User: How can a nanobody grip a helix that mixes exposed aromatic rings with charged side chains and is flanked by loops? The target is a bacterial mRNA interferase.

Target sequence: MQKHSKSYPKRGEIFIADLDPGFGREMRKKRPILVISNNTLNKNSNTLIMVPFSSIVPEFMGPNIVDIENEGLDKRSAIIVDQIRSVDKGRLINKVGNLTSYKLFEVEDALKIVLGLESLV

Starting nanobody: EVQLVESGGGLVQAGESLRLSCAASGSIAGAFLAGWYRQPPGKQREGVAAIRRDDETVYAESVKGRFAISKANAKNTVYLQMNSLRPEDTAVYYCKVLTPYGHYWGQGTQVTVSS

Modelled complex:
């Protein structure tokens, strides 16, 4: 019996996604996004959780910004973690890369800060 | 705010070791992530190693098994032990921390590895 490999978006992958329509200050347009949801959710749900990239890199970087360069993108970008969003997989257009483990660490800890998830020791 | 000062850089021969230190002027106990970046000559800055508040670590593939990051919260210091150094490890090494207030960088220390 031959098993088929099923492709699904994986944590740490970067896709071009269509984020239109949006409302208010929500990020819109076709842009790169990072899949941040766990792979059980990514495999089994119609939705996933992502954070978007911006080509506008602020001069002053608050804790919500992760600076990104050459992670499968044409130009310098930043991940805007406070724009975290659940999206339907149908918004994904094509994969463009993977984030390094180092940068994924940075995104994860930026998310902890903006979501108020403080580790008590 | 946190000010970071790196030390321990220098000129070494391939195969030798160096230990970098990053002294913080403020407490790093509140830092979510502390780590090391490097900028090789003519190349962009890249992540090397990072350590979380709970001591979970990450390393660039090119340094796994050779470099070790650690921290001493009581001394407000982050360390990078660099073993089996290679000429491609030549770079300016920067300390960085992420706090609830943002990203903080040191001034950098030069590491040069001759063949």
């Amino acid at each position: 019996m031959q098993k088929h490999s099923k492709s699904y978006p994986k944590r740490g992958e970067i896709f071009i996604a269509d984020l239109d329509p949006g409302f208010g200050r929500e990020m819109r347009k076709k842009r790169p996004i990072l899949v941040i949801s766990n792979n059980t959710l990514n495999k089994n749900s119609n939705t996933l959780i992502m954070v978007p990239f911006s080509s506008i890199v602020p001069e002053f970087m608050g804790p919500n910004i992760v600076d990104i360069e050459n992670e499968g993108l044409d130009k310098r970008s930043a991940i805007i973690v406070d724009q975290i969003r659940s999206v339907d997989k149908g918004r994904l257009i094509n994969k463009v890369g993977n984030l390094t483990s180092y940068k994924l660490f940075e995104v994860e800890d930026a998310l902890k800060i903006v979501l108020g998830l403080e580790s008590l020791v | 705010e946190v000010q970071l000062v790196e030390s321990g850089g220098g000129l070494v021969q391939a195969g030798e070791s160096l230990r970098l230190s990053c002294a913080a002027s403020g407490s790093i106990a509140g830092a979510f992530l502390a780590g090391w970046y490097r900028q090789p000559p003519g190349k962009q800055r890249e992540g090397v190693a990072a350590i979380r508040r709970d001591d979970e670590t990450v390393y660039a593939e090119s340094v796994k098994g050779r470099f070790a990051i650690s921290k001493a919260n009581a001394k407000n210091t982050v360390y990078l032990q660099m073993n089996s150094l290679r000429p491609e490890d030549t770079a300016v090494y920067y300390c960085k921390v992420l706090t609830p207030y943002g990203h903080y960088w040191g001034q950098g220390t030069q590491v040069t590895v001759s063949s």

Expert: It has to cover the greasy patches while giving nearby charges partners. In the starting model, numbered sequentially along each chain, binder Leu33, Ala50 and Val58 cover target Tyr102 and Phe105. Binder Arg52 forms salt bridges with target Glu108 and Asp109, and binder Lys96 with target Glu106. All structures and outcomes here are computed predictions, unconfirmed by experiment.

User: In CDR2, binder Ala50 rests on target Tyr102, and Arg53 pairs with target Glu118. Is the Ala50→Met/Arg53→Lys variant a gain, a loss or neutral for binding?

Expert: Neutral, as predicted, so the starting design remains the baseline, the best design so far. Met50 also reaches target Phe105 and Glu106, but Lys53 loses the salt bridge, and two framework hydrogen bonds to the target disappear. These changes may cancel.

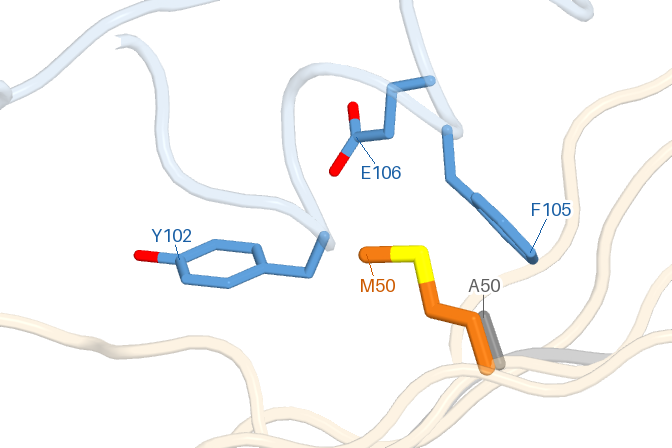
Ala50→Met beside target Tyr102, Phe105 and Glu106, with the old side chain gray, the new one orange and target residues blue. In every panel, a dashed line is a polar contact in that particular model; some don't hold up in repeat predictions, and the text doesn't count them.

User: Ala34 in CDR1 has no steady target contact, and Pro100 in CDR3 grazes target Pro63 and Ile113. Does binding survive Ala34→Thr/Pro100→Ala intact?

Expert: Yes, and it is predicted to improve, so both edits enter the baseline. Neither new residue gains a contact, leaving the improvement unexplained.

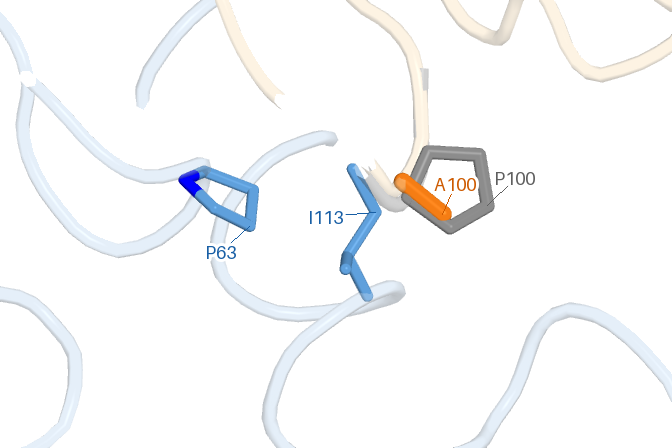
Pro100→Ala beside target Pro63 and Ile113.

User: Besides its two salt bridges, binder Arg52 lies against target Phe105. What happens to binding in the Arg52→Phe variant?

Expert: It likely falls sharply, and the edit is dropped. The model finds no reliable placement for this variant. A phenyl ring cannot pair with carboxylates, which probably leaves target Glu108 and Asp109 unsatisfied.

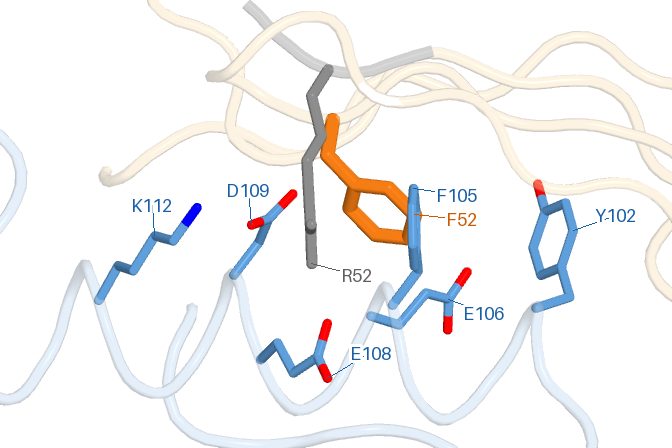
Arg52→Phe, laid onto the baseline's pose, near target Phe105, Glu108, Asp109 and Lys112.

User: In CDR3, Tyr101 brushes target Pro63, and His103 hydrogen-bonds to the backbone of target Ile65. True or false: Tyr101→Asn/His103→Tyr changes binding very little.

Expert: True in the prediction, and the baseline stands. Asn101 stays peripheral, while Tyr103 keeps the hydrogen bond and leans on target Ile65. One polar aromatic seems able to replace another.

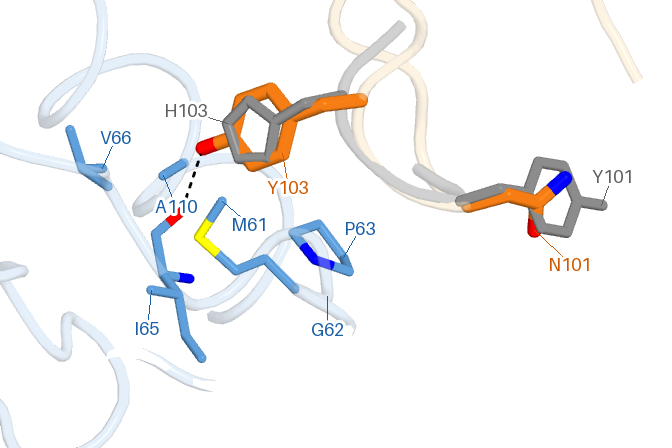
His103→Tyr and Tyr101→Asn near target Met61, Pro63 and Ile65.

User: Binder Ala50 meets target Tyr102, while Leu98 in CDR3 nestles among target Pro63, Asp109 and Ile113. Label Ala50→Gly/Leu98→Val as gain, loss or neutral.

Expert: A predicted loss, so neither edit stays. Gly50 only skims target Tyr102 and Phe105, and Val98 hardly reaches target Ile113. Backbone hydrogen bonds appear elsewhere, but shortening two side chains probably sacrifices too much packing.

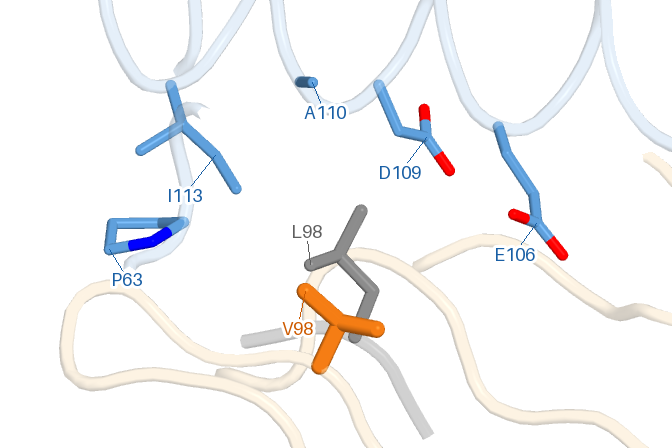
Leu98→Val among target Pro63, Asp109 and Ile113.

User: With binder Leu98 in that same niche, does binding survive Leu98→Ile alone?

Expert: No, predicted binding weakens greatly, and leucine stays. No trustworthy pose emerges. Isoleucine is the same size but branches closer to the backbone, suggesting that shape matters here beyond greasiness.

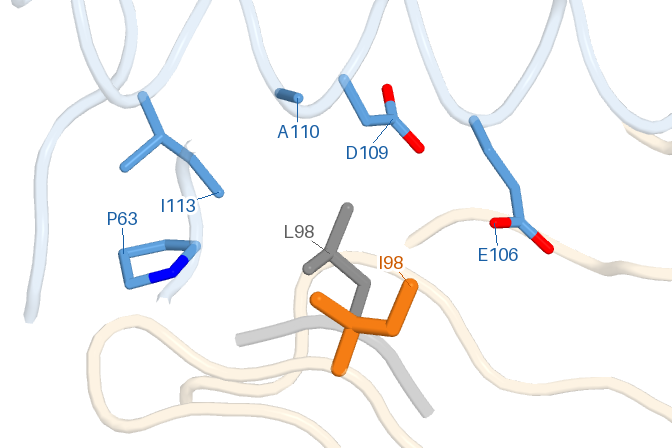
Leu98→Ile among target Pro63, Asp109, Ala110 and Ile113.

User: Phe32 in CDR1 lies against target Ile113 and Glu118, and binder His103 bonds to the backbone of target Ile65. What happens with Phe32→Ala/His103→Trp?

Expert: Binding is expected to rise, and this becomes the baseline. Ala32 makes only glancing contact. Trp103 keeps the Ile65 bond, presses against target Met61 and Glu106, and adds a backbone-to-backbone hydrogen bond with Met61. The larger ring plausibly helps, though the two edits are not separated.

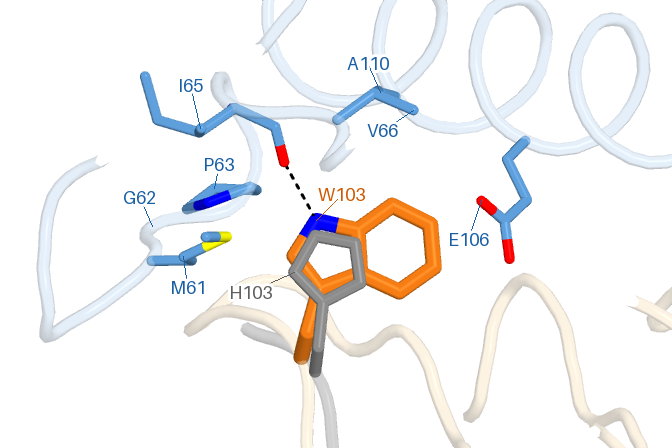
His103→Trp beside target Met61, Ile65 and Glu106.

User: Binder Trp103 now holds that loop, and Leu33 in CDR1 touches target Phe105 and Glu106. True or false: Leu33→Asn/Trp103→Ile changes binding very little.

Expert: False; modelled binding deteriorates severely, and both edits are discarded. Asn33 still meets target Phe105 and hydrogen-bonds to Asp109, but Ile103 merely brushes the loop, with neither hydrogen bond. Losing the ring, making position 33 polar, or both could be responsible.

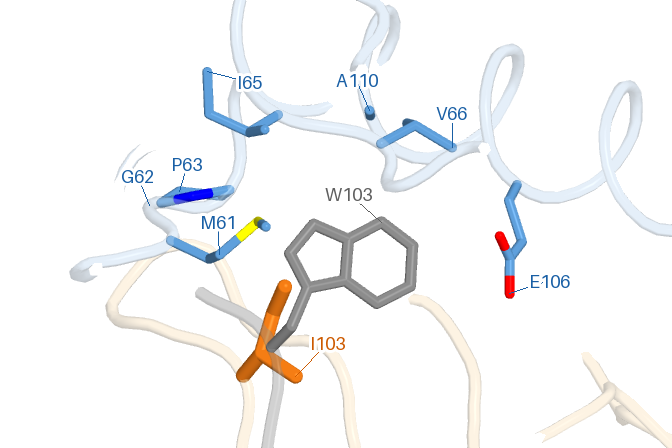
Trp103→Ile beside target Met61, Gly62 and Ile65.

User: In this baseline, binder Arg53 pairs with target Glu118, bonds to the Ser119 backbone and touches Leu120. Binder Leu98 still meets target Pro63, Asp109 and Ile113. Is Arg53→Lys/Leu98→Thr a gain, a loss or neutral?

Expert: A large predicted loss, leaving the baseline unchanged. Lys53 keeps only the Ser119 bond, Thr98 has no steady contact, and binder Trp103 loses both hydrogen bonds. Threonine branches like valine and isoleucine, so trouble at position 98 would fit, although Lys53 may contribute.

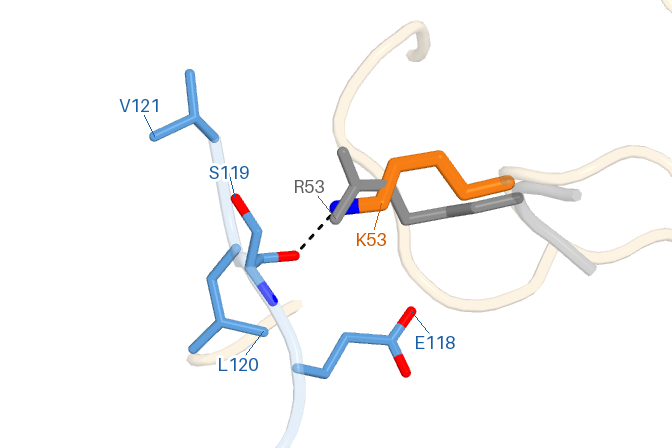
Arg53→Lys near target Glu118, Ser119, Leu120 and Val121.

User: Gly30 in CDR1 just reaches target Val121. Does binding survive Gly30→Ser intact?

Expert: Yes, it is predicted to stay intact, though the edit is not adopted. Ser30 grazes target Leu120 instead, probably too lightly to matter.

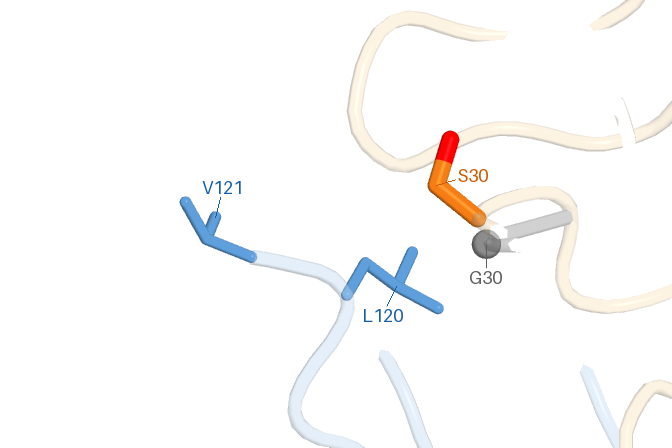
Gly30→Ser near target Leu120 and Val121.

User: Its CDR1 neighbour Ala31 makes no lasting target contact. What happens in the Ala31→Ile variant?

Expert: Computed binding goes up, and Ile31 joins the baseline. It only brushes target Leu120, while binder Arg53 loses its bond to target Ser119, so the contacts do not explain the gain.

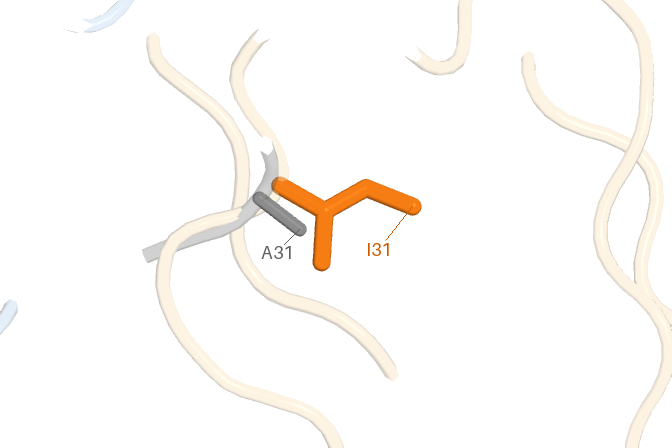
Ala31→Ile, with no target residue close enough to be drawn.

User: Binder Tyr101 skims target Gly62 and Pro63, and binder Trp103 engages target Met61, Ile65 and Glu106. True or false: Tyr101→Gly/Trp103→His changes binding very little.

Expert: False; predicted binding deteriorates, so the baseline holds. Gly101 makes only faint contacts. His103 retains the Met61 packing and Ile65 bond, but lacks the Met61 backbone bond and Glu106 contact. Its smaller ring may span this gap less well, and glycine may loosen CDR3.

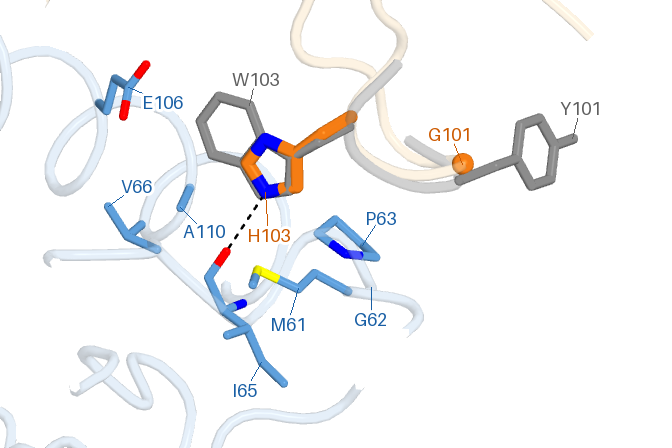
Trp103→His and Tyr101→Gly near target Met61, Pro63, Ile65 and Glu106.

User: Binder Gly30 now grazes target Leu120, with Trp103 placed as before. Label Gly30→Asp/Trp103→His as gain, loss or neutral.

Expert: A loss in the model, and neither edit is kept. Asp30 has no steady partner. His103 bonds to the backbones of target Gly62 and Ile65, but again lacks the Met61 bond and Glu106 contact. Two losses sharing this edit point toward tryptophan, without isolating it.

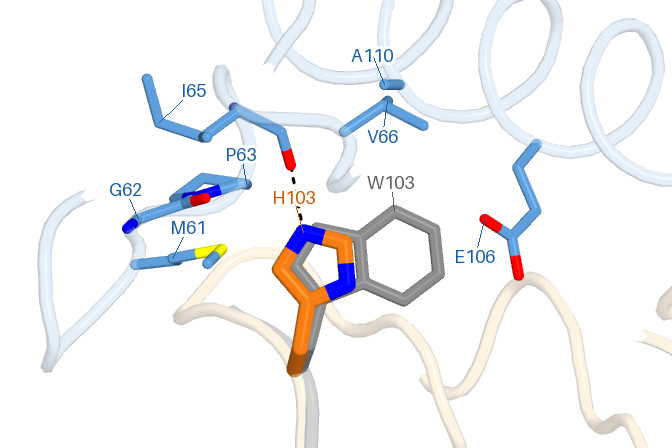
Trp103→His beside target Met61, Gly62, Ile65 and Glu106.

User: Binder Leu33 sits against target Phe105, Glu106 and Asp109, and Thr57 in CDR2 brushes that phenylalanine. Does binding survive Leu33→Ile/Thr57→Ser intact?

Expert: Yes, it is expected to hold about level, and the baseline stays. Ile33 keeps the Phe105 and Asp109 contacts, Ser57 remains marginal, and binder Arg52 and Arg53 gain polar contacts. Position 33 appears more tolerant of branching than position 98.

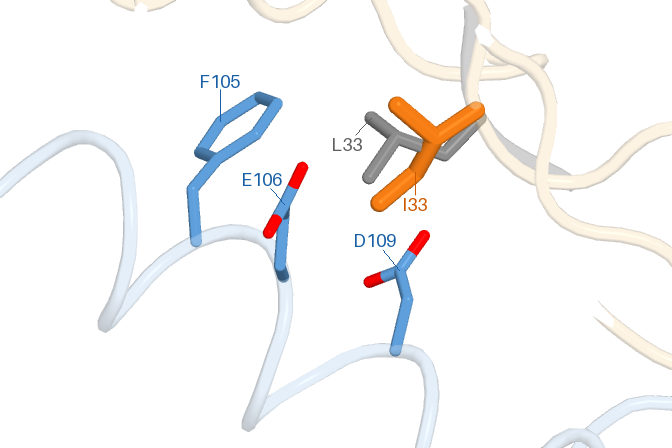
Leu33→Ile against target Phe105, Glu106 and Asp109.

User: Binder Leu33 has those same partners, and Gly102 in CDR3 lightly touches target Met61, Gly62 and Pro63. What happens with Leu33→Ser/Gly102→Ile?

Expert: Binding is predicted to go down, so the variant is set aside. Ser33 trades its packing for a hydrogen bond to target Asp109, and Ile102 reaches target Phe60. Uncovering target Phe105 may cost more than these contacts repay, though replacing the glycine could also hurt.

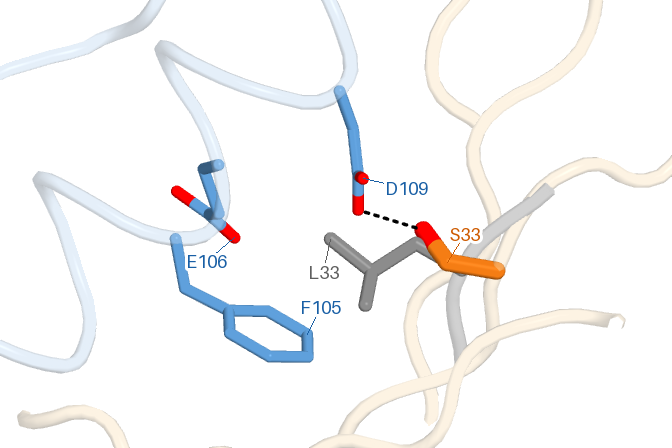
Leu33→Ser beside target Phe105, Glu106 and Asp109.

User: Binder Gly102 skirts the target loop where Trp103 bonds to Met61 and Ile65. True or false: Gly102→Ile/Trp103→Leu changes binding very little.

Expert: False; computed binding deteriorates greatly, and both edits are dropped. Ile102 again meets target Phe60, while Leu103 retains only packing against target Met61. Losing both hydrogen bonds is a plausible cause, but Ile102 may share the blame.

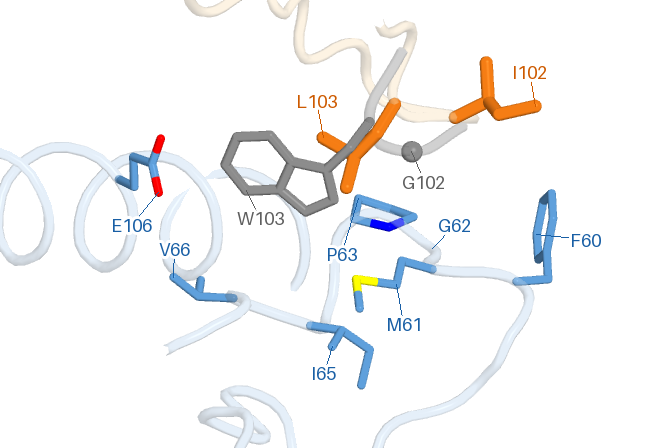
Trp103→Leu and Gly102→Ile near target Phe60, Met61, Ile65 and Glu106.

User: Which design is best overall, and what does this target want?

Expert: The best carries Ala31→Ile/Phe32→Ala/Ala34→Thr/Pro100→Ala/His103→Trp and is predicted to bind far better than the start.

Final nanobody: EVQLVESGGGLVQAGESLRLSCAASGSIAGIALTGWYRQPPGKQREGVAAIRRDDETVYAESVKGRFAISKANAKNTVYLQMNSLRPEDTAVYYCKVLTAYGWYWGQGTQVTVSS

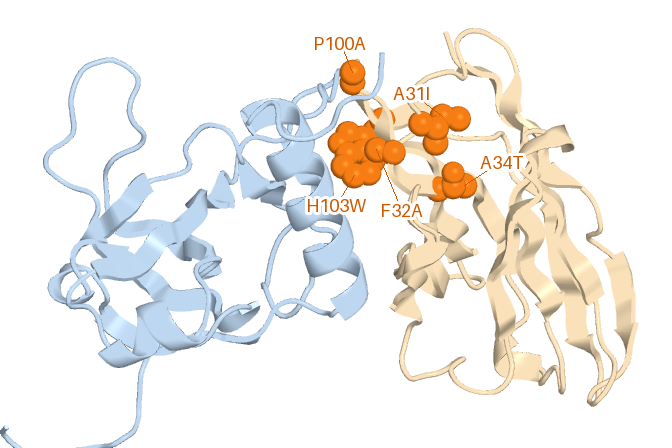
The whole final complex, with the target pale blue, the binder pale orange and side chains that differ from the start as orange spheres.

The predictions favor meeting the helix's acids with positive charge: binder Arg52 for target Glu108 and Asp109, and binder Lys96 for target Glu106. They favor leucine or isoleucine at binder position 33 over target Phe105, and leucine in particular at 98 against target Pro63 and Ile113. At binder position 103 they favor tryptophan, whose broad ring can both pack and donate a hydrogen bond to the target loop. Binder Tyr37, Ala50 and Val58 cover target Tyr102, although Tyr37, Val58 and Lys96 are never varied. Binder Ile31 helps for unclear reasons, while Ala32, Thr34 and Ala100 arrive only in paired edits.

The predictions argue against phenylalanine at binder position 52 and side chains that branch near the backbone at 98. On the evidence of paired edits, they also disfavor small polar residues at 33 and aliphatic ones at 103.